The target is an outer membrane efflux protein from Hymenobacter.

Target sequence: MKKIYVAALLLAGFMAPSAAQAGNGDESLKSRAAVLTRRMSETTKLDEGQYLKVKQLNLRMLGEVADIKARYNGTPALDEQLSQVQMRYEWDLAAILWPRQMAAYTQSKLNVTAFNGR

Starting nanobody, numbered sequentially along the chain: EVQLVESGGGLVQPGGSLRLSCAASGFSIRGYFMAWFRQAPGKEREFVAESLVSWFIDYGASVVGRFTMSRDDSKNTVYLQMNSLRAEDTAVYYCAALGLGSDSDDYDYWGQGTLVTVSS

All structures and outcomes here are predictions from a structural model, and none has been measured.

## Mutant 1

In the starting binder, R30 and G101 make backbone hydrogen bonds to target K69 and S28, respectively. What does R30S+G101L do?

The mutant ranks higher and becomes the current lead. Both hydrogen bonds survive, and L101 also packs against target L29. This added hydrophobic contact is the likely benefit, though the two changes cannot be separated.

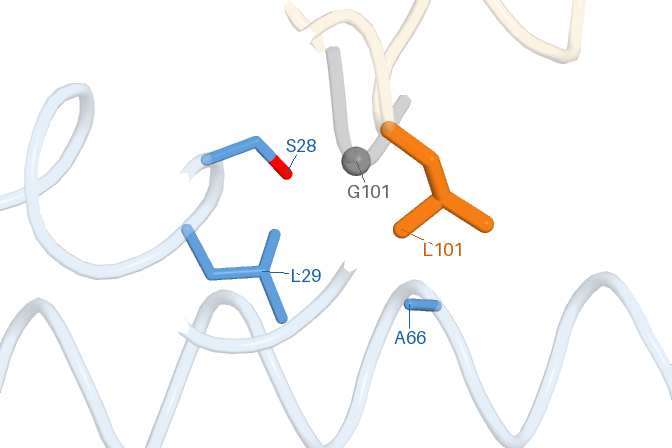
G101L beside target S28, L29 and A66, with the old side chain gray, the new one orange and target residues blue. These views use one predicted model apiece and draw its polar contacts as dashes; the discussion ignores those that don't recur across predictions.

## Mutant 2

Binder L52 rests on target V65, D58 on target R39, and L101 on target S28 and L29. How does L52N+D58T+L101V compare with the current lead?

It is a poorer predicted binder. N52 and T58 only graze the target, V101 has no stable partner, and the binder shifts, bringing its F56 against target M40 and Y105. Losing the packing of both leucines probably outweighs such gains.

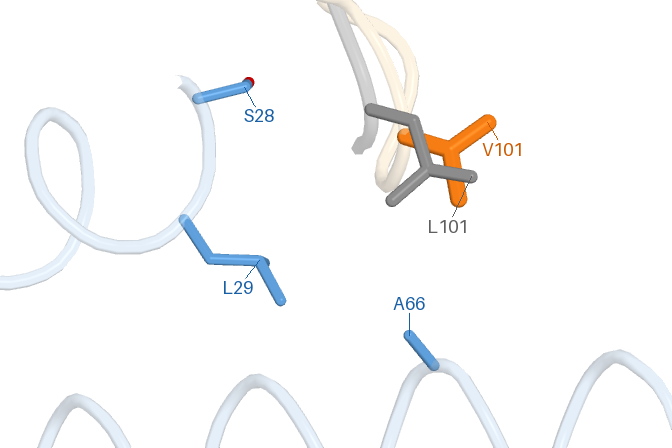
L101V with target S28, L29 and A66.

## Mutant 3

Binder I57 brushes target S108 and V112, while binder S102 just reaches target S28. What follows from I57H+S102V?

The pair is predicted to be damaging. H57 makes no lasting contact, and a backbone hydrogen bond to target S28 passes from binder L101 to V102. Binder S30 gains a hydrogen bond to target N73, but the more polar histidine may be a poor neighbour for target V112.

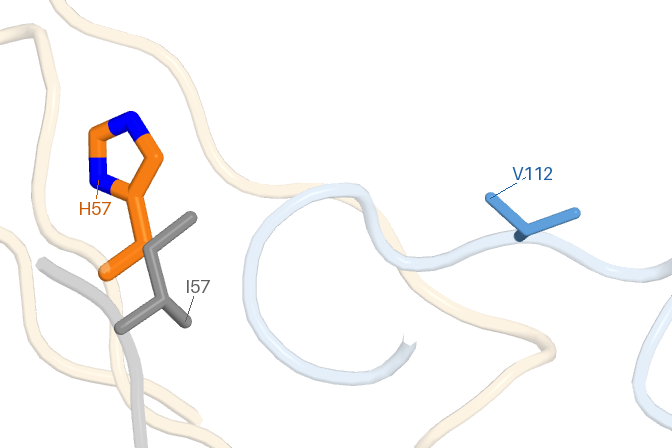
I57H next to target V112.

## Mutant 4

Binder S30 has a backbone hydrogen bond to target K69, F33 lies against target R32 and L62, and D103 skims target S28. What is the effect of S30A+F33Q+D103G?

This mutant ranks far lower. It cannot be placed reliably on the target, so its contacts are unknown. Trading the broad aromatic face of F33 for a polar amide is a plausible cause, although the other changes may contribute.

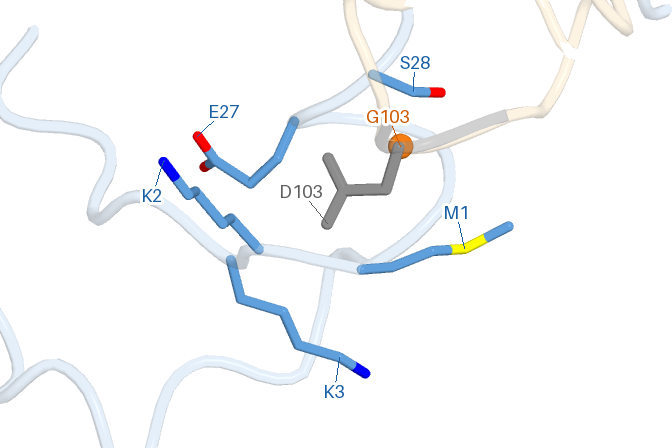
D103G, laid onto the current lead's pose, near target M1, K2, K3, E27 and S28.

## Mutant 5

F33L+S54G replaces the binder's ring on target R32 and L62, along with a serine that has no regular partner. How does it fare?

It is predicted to destabilize the complex greatly, and no dependable binding arrangement emerges. Leucine is hydrophobic but may not fill the ring's space, and glycine could make the second binding loop, CDR2, too flexible.

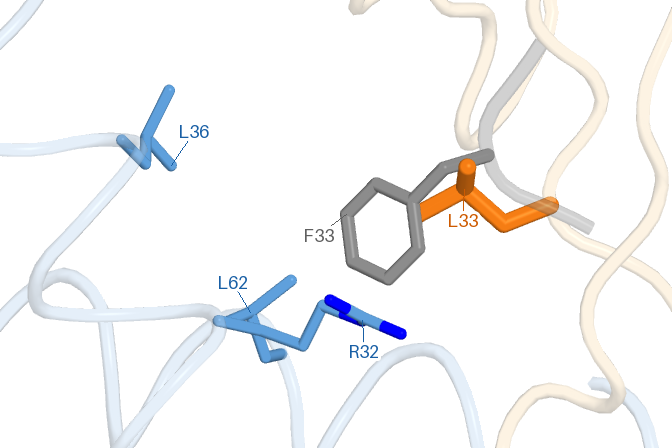
F33L among target R32, L36 and L62.

## Mutant 6

Binder S54 has no consistent contact, whereas binder L98 leans on target R32. What happens with S54I+L98E?

The result is a much poorer predicted binder whose position on the target is uncertain. Glutamate might seem a natural partner for arginine, but arginine also offers a stem for nonpolar packing. Burying a charge there may be costly, as may the extra bulk of I54.

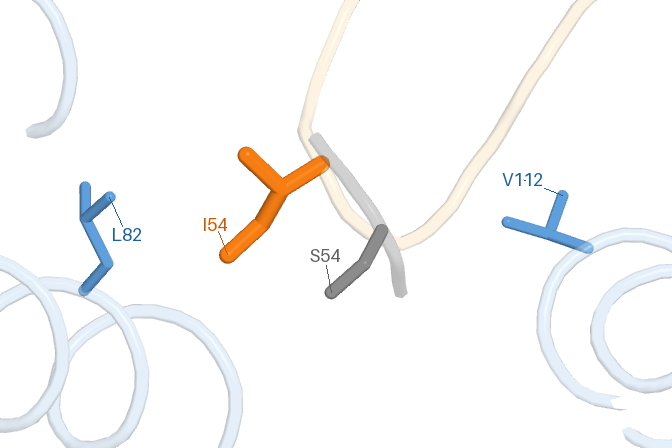
S54I with target L82 and V112.

## Mutant 7

Binder D103 lightly touches target S28, as binder Y107 does target R32 and R39. Where does D103T+Y107N rank?

It ranks lower than the current lead. Neither new residue holds a contact, and the binder moves, separating its E50 and L98 from target R32. The original residues may help position the third binding loop, CDR3, despite their faint contacts.

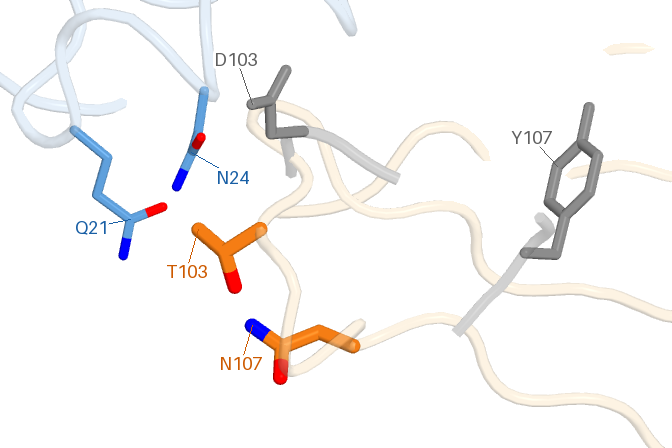
D103T+Y107N near target Q21 and N24, with the old binder laid onto the new pose.

## Mutant 8

Binder Y59 sits against target S108, L100 against target L29 and A66, and L101 against target S28 and L29. What does Y59V+L100I+L101P do to the complex?

The changes are predicted to destabilize it. In a shifted pose, V59 grazes target V112, I100 loses its partners and P101 meets target G25. Isoleucine branches near the backbone and proline restricts it, so together they may bend CDR3 away from its hydrophobic patch.

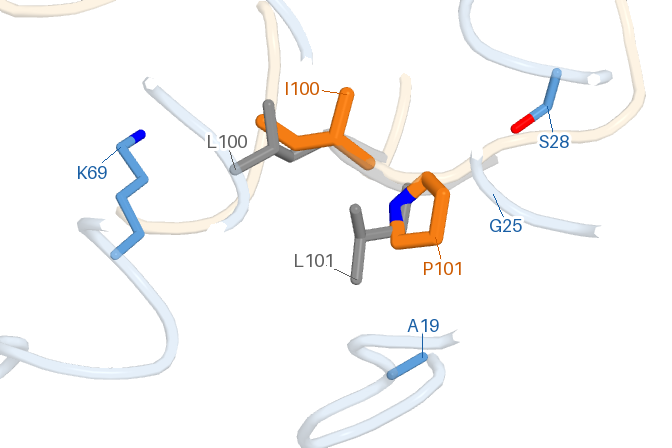
L100I+L101P near target A19, G25, S28 and K69, with the old binder laid onto the new pose.

## Mutant 9

Binder V53 contacts target L82, and binder L101 engages target S28 and L29. How does trimming both with V53A+L101G turn out?

A poorer predicted binder results. The pose shifts, leaving A53 without a partner and G101 scarcely reaching target S28. Binder L52 picks up target M61, but that probably does not repay the lost hydrophobic surface.

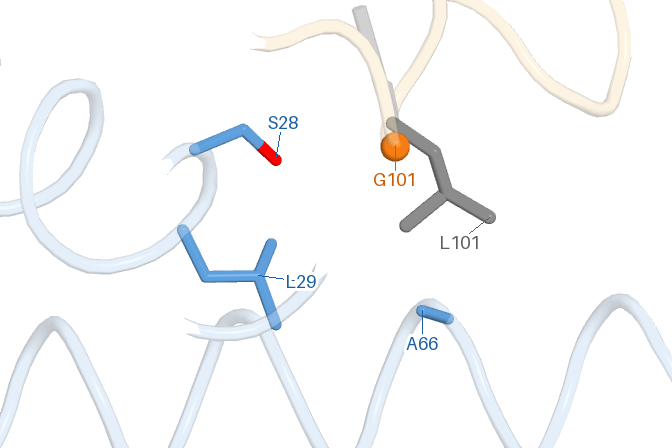
L101G beside target S28, L29 and A66.

## Mutant 10

The binder's own S28, G99 and D106 have no persistent contact with the target. What comes of S28T+G99K+D106E?

The combination is predicted to be advantageous, and this mutant becomes the current lead. The new residues also lack stable contacts. Elsewhere, binder D105 gains a hydrogen bond to target S31, while binder L101 loses its bond to target S28. These contacts do not clearly explain the improvement.

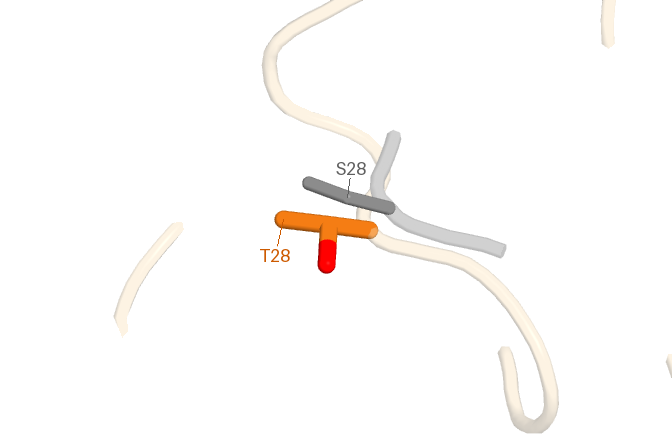
Binder S28T, with no target residue close enough to draw.

## Mutant 11

Binder G31 has no fixed partner, F56 nestles among target L36, M40, M61 and Y89, and Y59 brushes target T43, S108 and V112. How does G31Y+F56D+Y59G compare?

It ranks far lower. Y31 packs against target K69 and N73 and hydrogen-bonds to the latter, but D56 holds no contact and binder W55 loses target Y89. The likeliest problem is a charged aspartate facing a hydrophobic pocket.

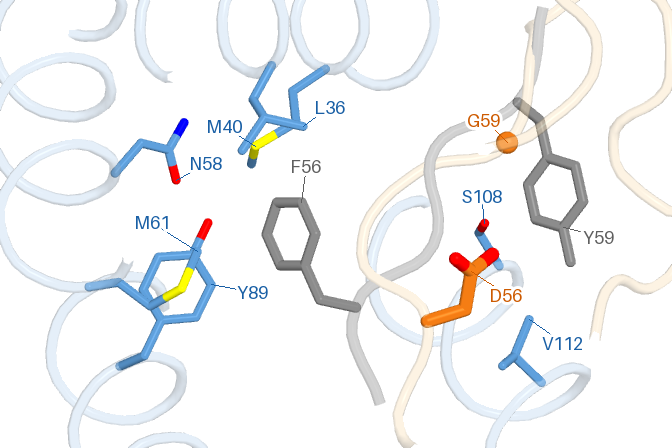
F56D+Y59G with target L36, M40, M61, Y89, S108 and V112.

## Mutant 12

Binder F33 covers target R32 and L62, while binder S54 and Y59 make glancing contacts around target V112. What is expected of F33I+S54N+Y59W?

The set is predicted to be damaging. I33 keeps target R32 but not L62, and N54 and W59 remain peripheral. Although binder D58 gains packing on target L36 and a salt bridge to target R39, the lost reach of the F33 ring may matter more.

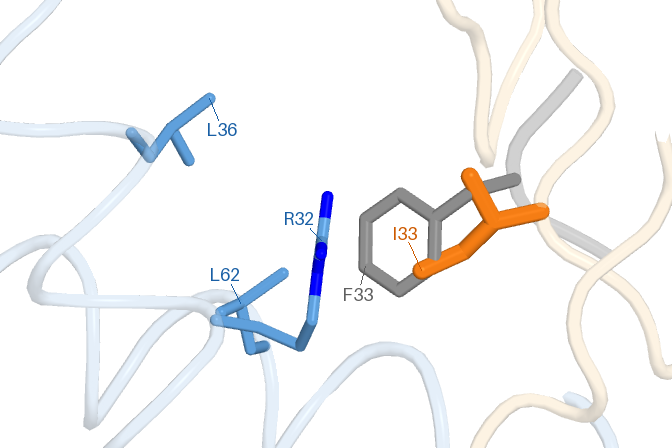
F33I among target R32, L36 and L62.

## Mutant 13

Binder W55 spreads across target M61, V85, Q86 and Y89, and binder L100 touches target A66. What does W55Y+L100D yield?

It yields a far poorer predicted binder, with no trustworthy placement on the target. Tyrosine probably covers less of the surface that tryptophan spans, and aspartate brings charge to a nonpolar spot. Either could be responsible.

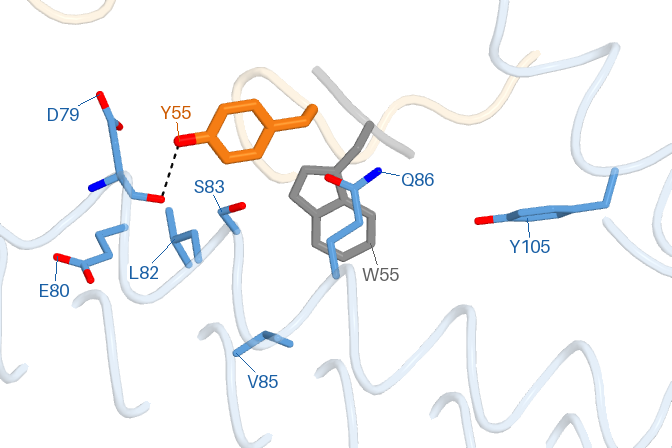
W55Y near target L82, V85, Q86 and Y105.

## Mutant 14

Binder E50 forms salt bridges with target R32 and R39, and binder D105 hydrogen-bonds to target S31. How does the complex respond to E50R+D105S?

The pair is predicted to destabilize it severely, and the new contacts cannot be assigned. R50 would face the target's arginines with a positive charge of its own, so repulsion is the probable cause, perhaps compounded by removing D105.

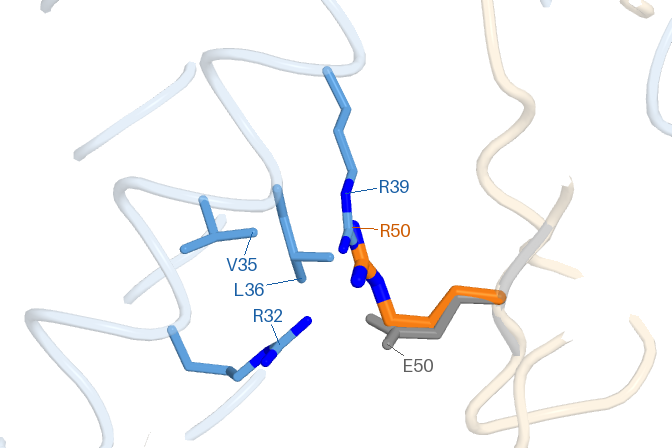
E50R, laid onto the current lead's pose, with target R32, V35, L36 and R39.

## Mutant 15

Binder L52 and I57 pack against target V65 and V112, respectively. Where does L52N+I57L stand?

It ranks far below the current lead. L57 keeps target V112 and adds a backbone hydrogen bond to target K109. N52 exchanges target V65 for a backbone hydrogen bond to target K69, and binder L100 leaves target A66. As in mutant 2, a polar residue at position 52 seems a poor substitute for hydrophobic packing.

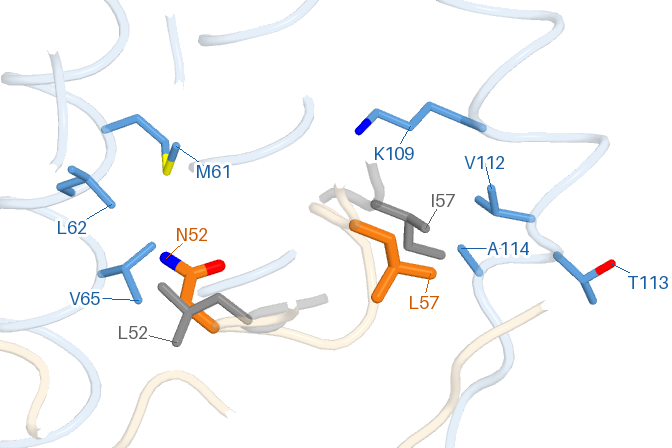
L52N+I57L with target M61, L62, V65, K109 and V112.

## Mutant 16

Binder F56 occupies the pocket of target L36, M40, M61 and Y89, and binder D58 lies against target R39. What is the outcome of F56L+D58V?

The mutant is a better predicted binder and becomes the current lead. L56 retains only target Y89, but V58 now covers target L36, R39 and M40. Binder V64 and L100 gain packing on target T43 and L29, respectively, while the losses include binder E50's salt bridge to target R32. The two nonpolar residues probably share this hydrophobic surface better than a ring and an acid do.

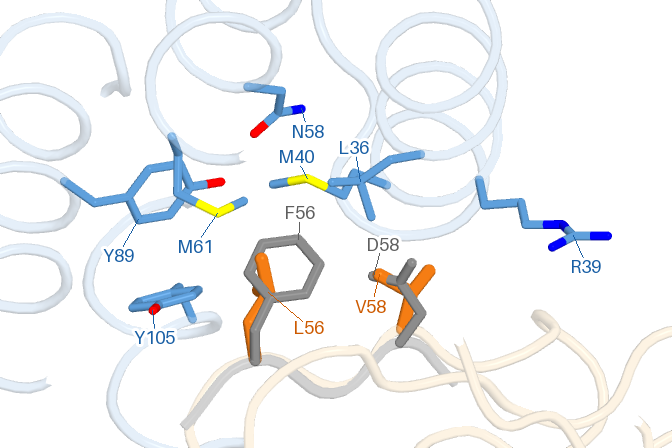
F56L+D58V with target L36, R39, M40, M61 and Y89.

## Mutant 17

Binder T28 has no steady partner, L98 rests on target R32, and L101 contacts target S28 and L29. What does T28S+L98A+L101G bring?

These changes are predicted to be damaging. A98 hardly reaches target R32, and G101 keeps the backbone bond to target S28 but loses L29. Binder D103 and D105 also lose their links to target S28 and R32, respectively. The leucines likely brace CDR3 so that its polar contacts can form.

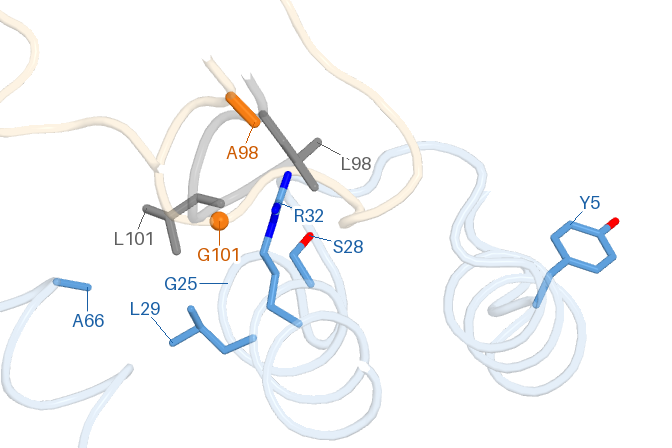
L98A+L101G near target G25, S28, L29, R32 and A66.

## What the target wants

The best design is mutant 16, which ranks far higher than the start and carries S28T+R30S+F56L+D58V+G99K+G101L+D106E.

Its sequence: EVQLVESGGGLVQPGGSLRLSCAASGFTISGYFMAWFRQAPGKEREFVAESLVSWLIVYGASVVGRFTMSRDDSKNTVYLQMNSLRAEDTAVYYCAALKLLSDSDEYDYWGQGTLVTVSS

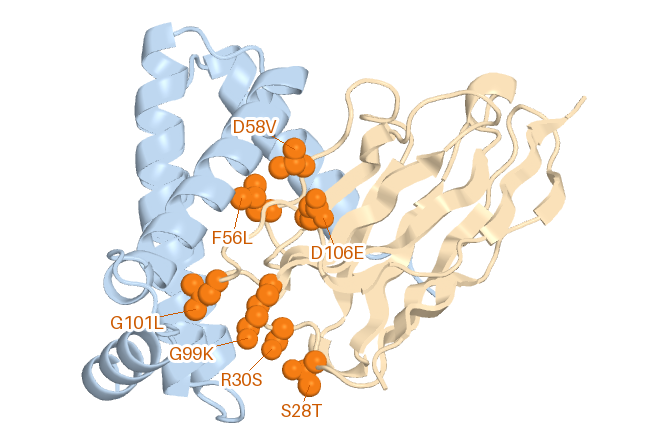
The whole final complex, with the target pale blue, the binder pale orange and side chains that differ from the start as orange spheres.

The final interface is modelled with confidence, but every mutant combines changes, so the preferences of single positions are inferred.

The predictions favor a hydrophobic CDR2 laid across the target's helices. Binder L52 and V53 meet target V65, the large W55 ring spans target M61, V85, Q86 and Y89, and I57 rests on target V112. Leucine at binder position 56 suffices when paired with valine at 58, which covers target L36, R39 and M40. In the first binding loop, they favor phenylalanine at 33, reaching both target R32 and L62.

In CDR3, they favor leucines at 98, 100 and 101, which together pack against target L29, R32, L62 and A66. Acidic binder residues complement the target's arginines, with E50 pairing with R39 and D105 with R32, while binder D103 and Y107 hydrogen-bond to target S28 and R39.

The predictions argue against a positive charge at binder position 50, acids at 56, 98 or 100, asparagine at 52, and smaller side chains at 33, 55 or 101. Overall, they favor keeping the hydrophobic surface covered over trading that packing for extra hydrogen bonds.